Student: How does a binder grip a helical surface where acidic side chains surround a small hydrophobic patch, with a few basic ones mixed in? That is the problem on this target, 5-carboxymethyl-2-hydroxymuconate isomerase from Gammaproteobacteria.

The target sequence is: MPHVYLEYTAGVGSDVNFKEASQRLHNTLVEVSGLRLDLVKTRLIRYDSYFVGDCVEPQEFIHLNVSTVSGKAGDDEKRHTISSLLLEVLADIFEPVLRQQKVDISVQITEVPASGYVRIRSTFLEP

The starting binder, a nanobody, is: EVQLVESGGGVVQPGGSLRLSCVASRIILKDRSQAWYRQTPGNQRDWLATILKSGIIDYADSVKGRFTVSRDNAKNTVYLQMNSLRPEDTALYYCRDSVRGYWGQGTLVTVSS

Predicted complex (target, then binder):
């Protein structure tokens, strides 16, 4: 952990280099939080069907959810710093899209109890 | 090309103070977040503080109450005021553009009798 979910609507229509974007988001997250870089996992989720507000005009959005074990992203002040920085990085990454369209970008940190999270890693050493 | 240039490092006795400056060129600091880091030989860089574009500042526990960050938008400069310096504060100090990850070259602070 952390698990990162970068969600975006299909109408964003982006030439973003998502590998490079993920590297920047991962570096920001671990530098402020002290989380382990090798444990950060990002998935990209594109939505083809979506609605916003009164559902009359199509509107686009980008949402980043960072899921981590409770306390691992620090206190309220630390979480505000992390989420604010991630938002700035996302806005820079999608800057060409933001110039062409009205797009809503948001960042959320979700904490989960340590008792509900377990993990193993495979090895290549003798089965 | 973007440049961040730190200055104000030097030798100071324990209990002393220094003010570090970071001047940016080809980026505008007022619309972005910046951070201060330090590094001792053989170790990774340690985060010290971040100033958000909003002006909200967050500090690492190790320096909270002793170090203060400020930003002068007219001079495109961010500062690190360091008070009550200790020998363990001896390090190479860096500023960083938090958004694109640009680093300065660093300025050396030595706290020694």
């Amino acid at each position: 952990m952390p698990h990162v979910y970068l969600e975006y609507t299909a109408g964003v229509g982006s030439d973003v280099n998502f590998k490079e974007a993920s590297q920047r988001l991962h570096n920001t997250l671990v530098e402020v939080s002290g989380l382990r870089l090798d444990l950060v996992k990002t998935r990209l989720i594109r939505y083809d069907s979506y609605f916003v507000g009164d559902c009359v005009e199509p509107q686009e959005f980008i949402h980043l959810n960072v899921s981590t074990v409770s306390g691992k992203a620090g206190d309220d002040e630390k979480r505000h710093t992390i989420s604010s920085l991630l938002l700035e990085v996302l806005a820079d990454i999608f800057e060409p899209v933001l110039r062409q369209q009205k797009v809503d970008i948001s960042v959320q940190i979700t904490e989960v109890p340590a008792s509900g999270y377990v993990r193993i890693r495979s090895t290549f050493l003798e089965p | 090309e973007v440049q961040l240039v730190e200055s104000g490092g030097g030798v100071v006795q324990p209990g002393g103070s220094l003010r570090l400056s970071c001047v940016a060129s080809r980026i505008i600091l007022k619309d972005r977040s910046q951070a201060w880091y330090r590094q001792t030989p053989g170790n990774q860089r340690d985060w010290l503080a971040t100033i958000l574009k909003s002006g909200i500042i967050d500090y690492a526990d190790s320096v909270k109450g002793r170090f203060t960050v400020s930003r002068d938008n007219a001079k495109n400069t961010v500062y690190l005021q360091m008070n009550s310096l200790r020998p363990e504060d001896t390090a190479l100090y860096y500023c960083r553009d938090s958004v694109r990850g640009y680093w300065g070259q660093g300025t050396l602070v030595t706290v020694s009798s």

Tutor: It has to cover the patch while accommodating those charges. Nothing here is measured; structures and outcomes alike are computed predictions. Numbering runs sequentially along each chain, without an antibody scheme. Every change is to the binder, and each trial is compared with the baseline, the best design so far.

Student: Trial 1 puts lysine in place of Gln34, asparagine in place of Asp58 and lysine in place of Arg100. Gln34 has no steady partner. Asp58 pairs with target Lys78 and hydrogen-bonds to Thr81, close to Glu77, while Arg100 pairs with target Asp92. Would you expect this to destabilise the complex?

Tutor: No, the complex is likely stabilised, and this becomes the baseline. Asn58 simply rests against target Thr81, and Lys100 keeps the Asp92 salt bridge despite lying near target Arg24. Relieving repulsion from Glu77 may outweigh the lost bonds, though no change is isolated.

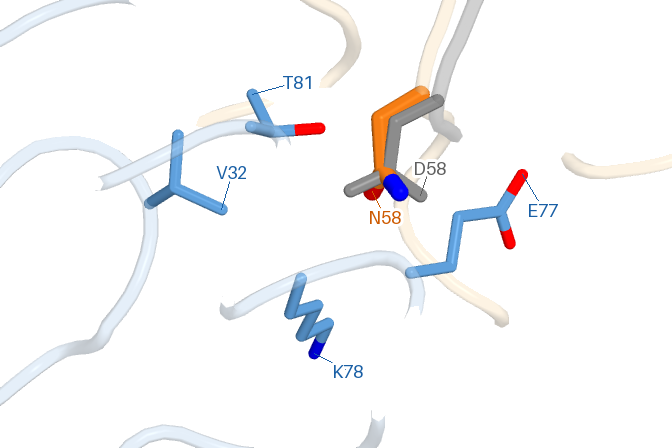
Asparagine (new, orange) in place of Asp58 (old, gray), with target Glu77, Lys78 and Thr81 (blue). Only one of the repeated predictions is pictured each time, with dashes for its possible hydrogen bonds; some don't hold up in repeat predictions, and the text doesn't count them.

Student: Trial 2 puts leucine in place of Arg32 and histidine in place of Arg96. The arginines form salt bridges with target Asp92 and Glu31, respectively. How would you categorise it?

Tutor: Strongly affinity-reducing, by prediction. No reliable binding pose emerges, plausibly because two positive partners for the target's acids disappear together.

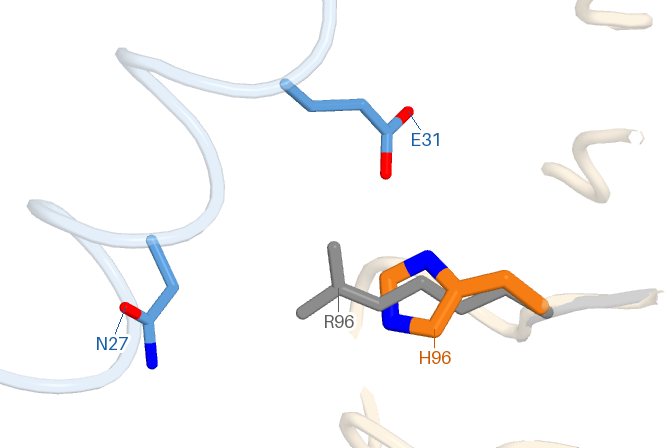
Histidine in place of Arg96, overlaid on the earlier pose, with target Asn27 and Glu31.

Student: Trial 3 has glycine in place of both Lys30 in CDR1, which has no steady contact, and Ile56 in CDR2, which grazes target His80. Is it better, worse or the same for binding?

Tutor: Predicted better, so both glycines carry forward. Neither touches the target consistently, and the contacts don't explain the gain.

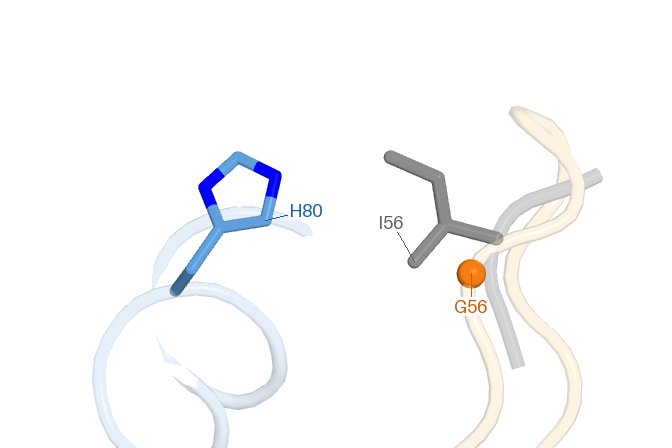
Glycine in place of Ile56, with target His80.

Student: Trial 4 changes CDR1, with aspartate in place of Ser33 and isoleucine in place of Ala35. Ser33 makes two hydrogen bonds to target Glu88, one through the backbone, and Ala35 brushes target Glu31. Does this favour binding or disfavour it?

Tutor: It is expected to disfavour it heavily, and no convincing pose remains. Aspartate probably repels Glu88, and isoleucine may be too bulky.

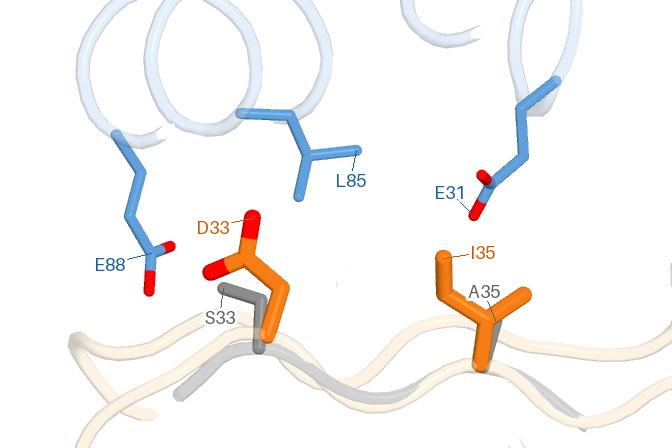
Aspartate in place of Ser33 and isoleucine in place of Ala35, overlaid on the earlier pose, with target Glu31, Leu85 and Glu88.

Student: Trial 5 tries lysine in place of that same Ala35, plus tryptophan in place of Val99. This CDR3 valine lies against target Glu88 and Asp92, with a backbone hydrogen bond to Arg24. Gain, loss or neutral?

Tutor: A large predicted loss, with the binder's placement uncertain. Both replacements are bigger, so crowding is a reasonable guess.

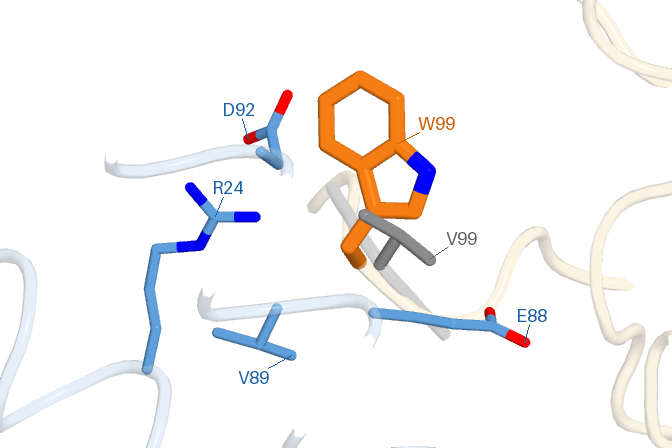
Tryptophan in place of Val99, with target Arg24, Glu88, Val89 and Asp92.

Student: Trial 6 has glutamine in place of Ser33, the partner of target Glu88, and arginine in place of Asn58, which touches target Thr81. Would you expect destabilisation?

Tutor: Yes, the complex is likely much destabilised, and it has no dependable pose. Glutamine may be too long for serine's bonding geometry, and arginine could repel target Lys78.

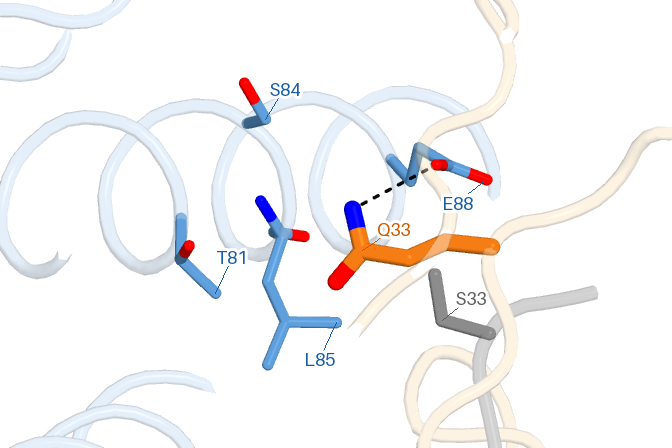
Glutamine in place of Ser33, with target Ser84, Leu85 and Glu88.

Student: Trial 7 puts asparagine in place of Arg32 and aspartate in place of Val99. In this baseline Arg32 only skims target Glu88 and Asp92, while Val99 sits against both. Which category is this?

Tutor: Sharply affinity-reducing, as modelled. No pose is trustworthy, but removing a positive charge and adding a negative one beside two acids probably causes repulsion.

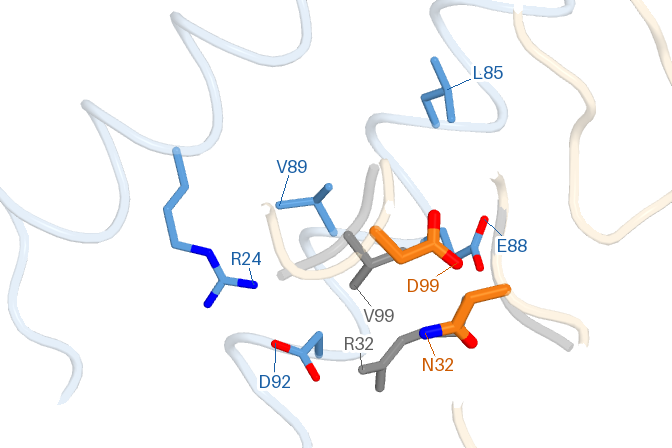
Aspartate in place of Val99 and asparagine in place of Arg32, overlaid on the earlier pose, with target Arg24, Glu88 and Asp92.

Student: Trial 8 combines tryptophan in place of Leu52, lysine in place of Asn58 and histidine in place of Lys100. On the target, the leucine covers Thr81, Ser84 and Leu85, the asparagine touches Thr81, and the old lysine pairs with Asp92. Better, worse or the same?

Tutor: Far worse in prediction, with no clear binding arrangement. Tryptophan may overfill the leucine's space, and mostly neutral histidine is a poor substitute in a salt bridge.

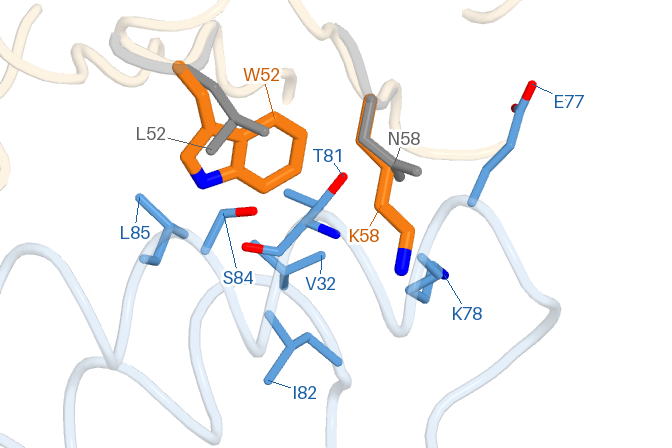
Tryptophan in place of Leu52 and lysine in place of Asn58, overlaid on the earlier pose, with target Lys78, Thr81, Ser84 and Leu85.

Student: Trial 9 puts isoleucine in place of Ser33, which bonds to target Glu88, and asparagine in place of Leu52, which lies on the same helix. Does that favour binding?

Tutor: It likely disfavours it greatly, leaving the pose unresolved. Isoleucine has no hydroxyl and asparagine offers little hydrophobic surface, so each may be mismatched to its surroundings.

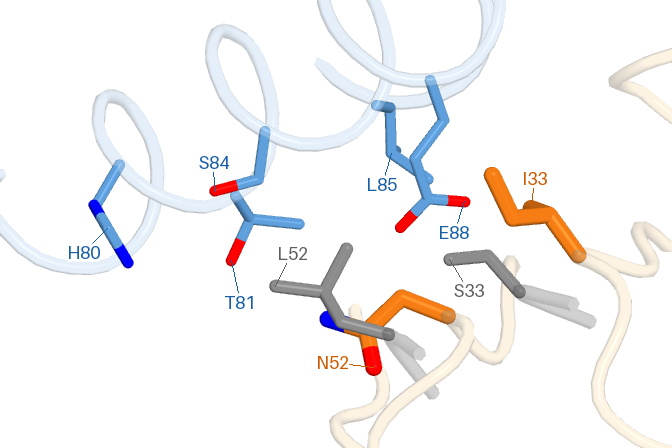
Isoleucine in place of Ser33 and asparagine in place of Leu52, with target Thr81, Ser84, Leu85 and Glu88.

Student: Trial 10 has serine in place of Thr50 and threonine in place of Leu52. Both old residues contact target Thr81 and Leu85, and Thr50 also hydrogen-bonds to target Glu31. How would you label it?

Tutor: A large computed loss. Ser50 merely grazes target Val32, while Thr52 keeps the leucine's partners. Binder Lys53 and Asn58 gain hydrogen bonds to target Glu88 and Thr81, respectively, but these apparently cannot replace the lost packing and the Glu31 bond.

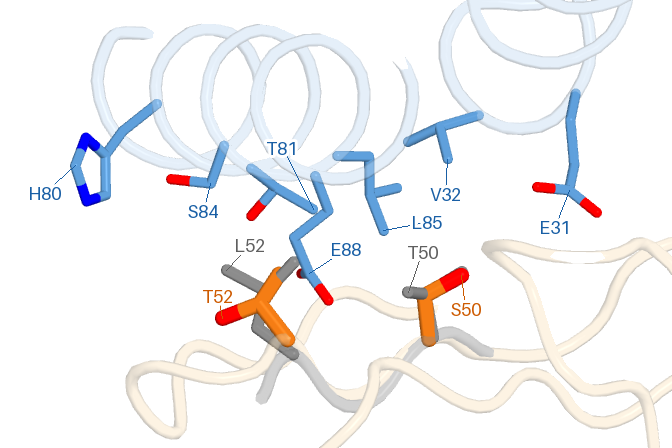
Threonine in place of Leu52 and serine in place of Thr50, with target Glu31, Val32, Thr81 and Leu85.

Student: Trial 11 brings asparagine in place of Ser33, tyrosine in place of Ser98 and histidine in place of Val99. The serines hydrogen-bond to target Glu88 and Glu31, respectively, and the valine contacts Arg24, Glu88 and Asp92. Would this destabilise the complex?

Tutor: Yes, likely by a lot. Asn33 keeps one bond to Glu88 but loses the backbone one. Tyr98 trades its Glu31 bond for packing against target Thr28, Leu85 and Val89, and His99 retains only Glu88. Binder Leu52 also loses target Leu85. The added bulk seems to disturb more than it contributes.

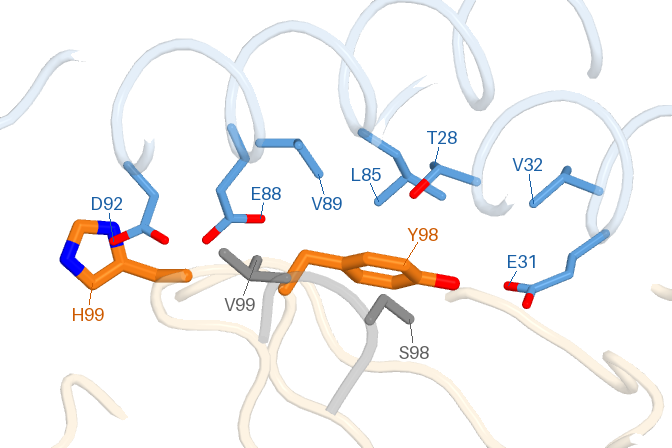
Tyrosine in place of Ser98 and histidine in place of Val99, with target Thr28, Leu85, Glu88 and Val89.

Student: Trial 12 uses threonine in place of Ser33, valine in place of Leu52 and aspartate in place of Lys53. Ser33 and Lys53 meet target Glu88, and Leu52 covers the helix around target Leu85. What is its category?

Tutor: Predicted strongly affinity-reducing, without a credible pose. Aspartate may repel Glu88, though the two conservative changes could also spoil the fit.

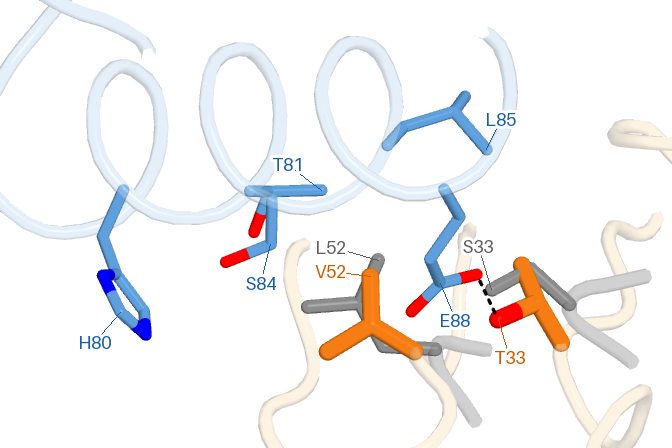
Valine in place of Leu52 and threonine in place of Ser33, with target Thr81, Ser84, Leu85 and Glu88.

Student: Trial 13 puts aspartate in place of Leu29 and threonine in place of Ile57. Neither old residue touches the target steadily. Better, worse or the same as the baseline?

Tutor: Better, by prediction, and both changes join the baseline. Asp29 has no steady partner, and Thr57 just brushes target Glu77 and Thr81. Polar residues may suit these peripheral loop positions, but such faint contacts explain little.

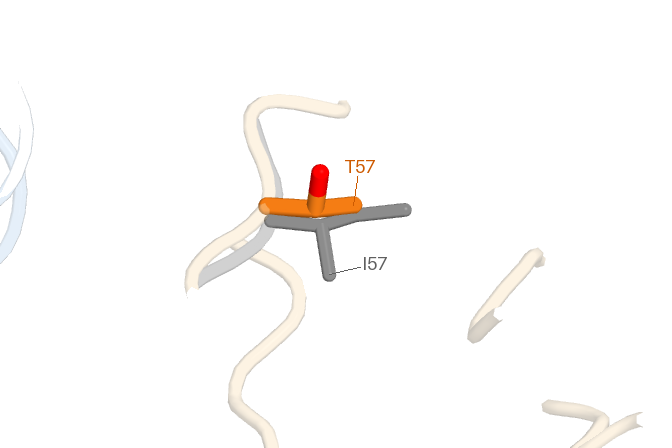
Threonine in place of Ile57, with no target residue near enough to draw.

Student: Trial 14 has histidine in place of Arg32, alanine in place of Lys53 and aspartate in place of Asn58. Arg32 grazes target Glu88, Lys53 leans on it, and Asn58 now touches target Lys78 and Thr81. Is binding favoured or disfavoured?

Tutor: Disfavoured, as computed. Asp58 regains its Lys78 salt bridge and Thr81 hydrogen bond, while His32 and Ala53 hardly reach Glu88. All three changes make the binder more negative, which may suit this acidic site poorly.

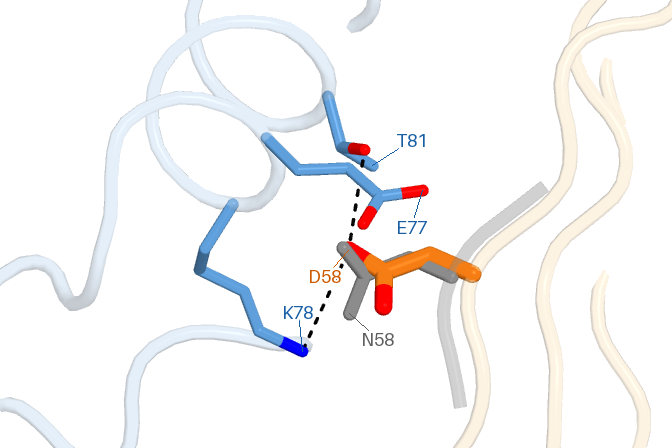
Aspartate in place of Asn58, with target Glu77, Lys78 and Thr81.

Student: Trial 15 puts phenylalanine in place of Leu52, over target Thr81, Ser84 and Leu85, and lysine in place of Arg96, the partner of target Glu31. Gain, loss or neutral?

Tutor: A large modelled loss. Lys96 keeps the salt bridge, but the pose shifts: Phe52 exchanges target Ser84 for Val32, and binder Ser33 loses both bonds to target Glu88. The ring may push the binder out of register.

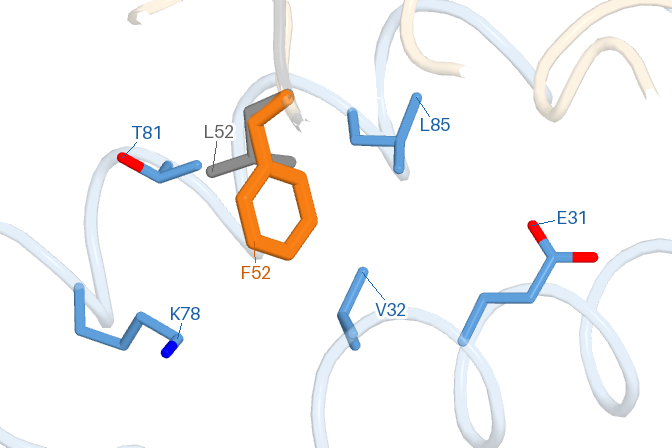
Phenylalanine in place of Leu52, the old binder overlaid on the new pose, with target Val32, Thr81 and Leu85.

Student: Trial 16 tries methionine in place of that same Leu52, and tyrosine in place of Thr57, which skims target Glu77 and Thr81. Would you expect a less stable complex?

Tutor: Yes, it is likely destabilised. Met52 holds only Thr81, which Tyr57 scarcely reaches. Losing contact with target Ser84 and Leu85 is a plausible cause.

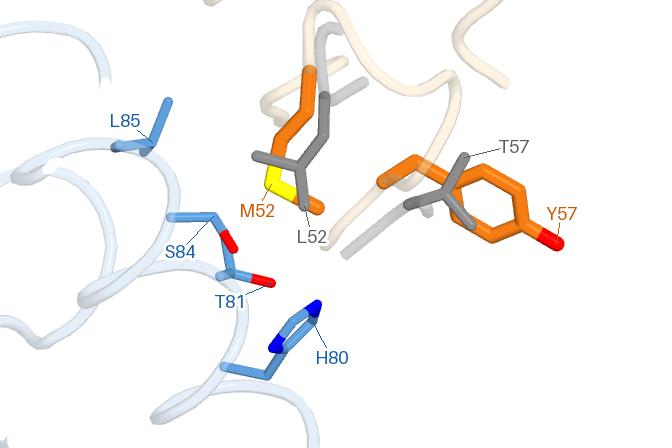
Methionine in place of Leu52 and tyrosine in place of Thr57, with target Thr81, Ser84 and Leu85.

Student: Trial 17 pairs phenylalanine in place of Leu52, on the helix around target Leu85, with threonine in place of Arg96, which bridges to target Glu31. How would you categorise that?

Tutor: Greatly affinity-reducing, in prediction. Thr96 makes no salt bridge, the pose shifts, and binder Ser33 again loses its bonds to target Glu88. The recurring shift points to phenylalanine, although both such variants also lack Arg96.

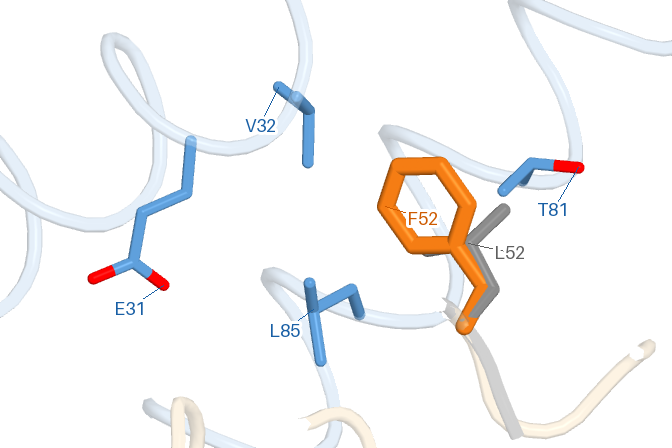
Phenylalanine in place of Leu52, the old binder overlaid on the new pose, with target Glu31, Val32, Thr81 and Leu85.

Student: Trial 18 has phenylalanine in place of Thr50, aspartate in place of Arg96 and alanine in place of Val99. On the target, the threonine meets Thr81 and Leu85, the arginine Glu31, and the valine Arg24, Glu88 and Asp92. Better, worse or the same?

Tutor: Predicted far worse, with no reliable placement. Aspartate facing Glu31 is a natural suspect, though crowding by phenylalanine and thinner packing by alanine may contribute.

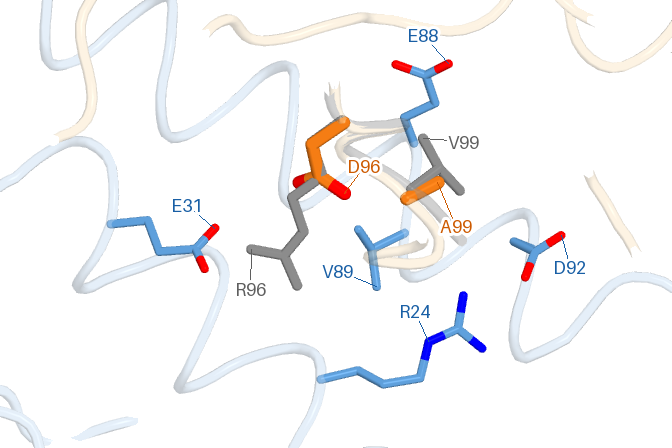
Alanine in place of Val99 and aspartate in place of Arg96, overlaid on the earlier pose, with target Arg24, Glu31, Glu88 and Asp92.

Student: Trial 19 puts serine in place of Val99 and asparagine in place of Lys100. Both old residues touch target Asp92, the lysine through a salt bridge. Does this favour binding or disfavour it?

Tutor: It is expected to disfavour it strongly, and the pose is uncertain. CDR3 probably loses nonpolar packing and a charge pair at once.

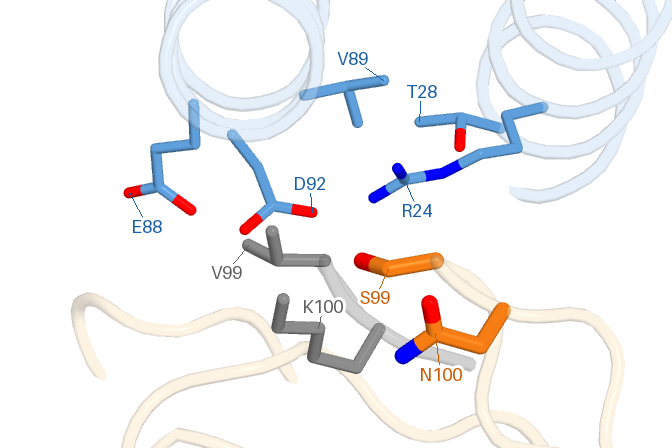
Serine in place of Val99 and asparagine in place of Lys100, with target Arg24, Glu88 and Asp92.

Student: Which design is best overall?

Tutor: The one from trial 13, carrying Asp29, Gly30, Lys34, Gly56, Thr57, Asn58 and Lys100. It is predicted to bind far better than the start, with a confidently modelled interface.

Its sequence is: EVQLVESGGGVVQPGGSLRLSCVASRIIDGDRSKAWYRQTPGNQRDWLATILKSGGTNYADSVKGRFTVSRDNAKNTVYLQMNSLRPEDTALYYCRDSVKGYWGQGTLVTVSS

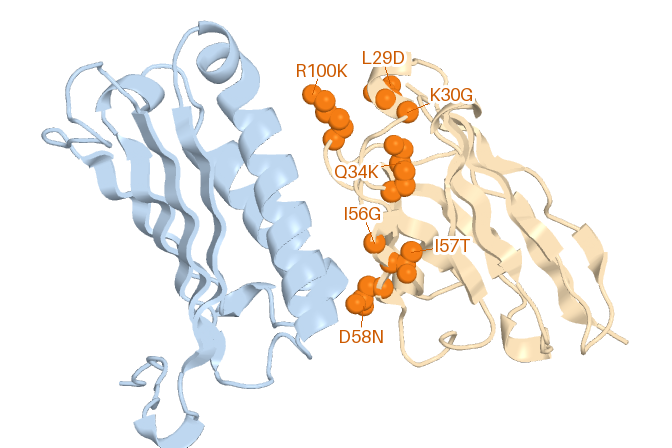
The final complex, target pale blue and binder pale orange, with side chains that differ from the start as orange spheres.

Student: So what does this target want from a binder?

Tutor: The predictions favour a closely fitted centre: binder Thr50 and Leu52 against target Thr81 and Leu85, a small hydrogen-bonding Ser33 at target Glu88, and a compact Val99 against target Glu88 and Asp92. Around it they favour positive partners for the acids, with Arg96 at target Glu31, Lys100 at Asp92 and Lys53 beside Glu88, but neutral Asn58 where the target's charges are mixed. From the framework, Tyr37 hydrogen-bonds to target Glu31 and Trp47 covers target Val32.

They disfavour placing acids opposite the target's acids, removing those positive partners, and enlarging or trimming the central side chains. Since the changes always come in groups, each preference is an inference, but every predicted gain leaves the centre intact and alters only its surroundings.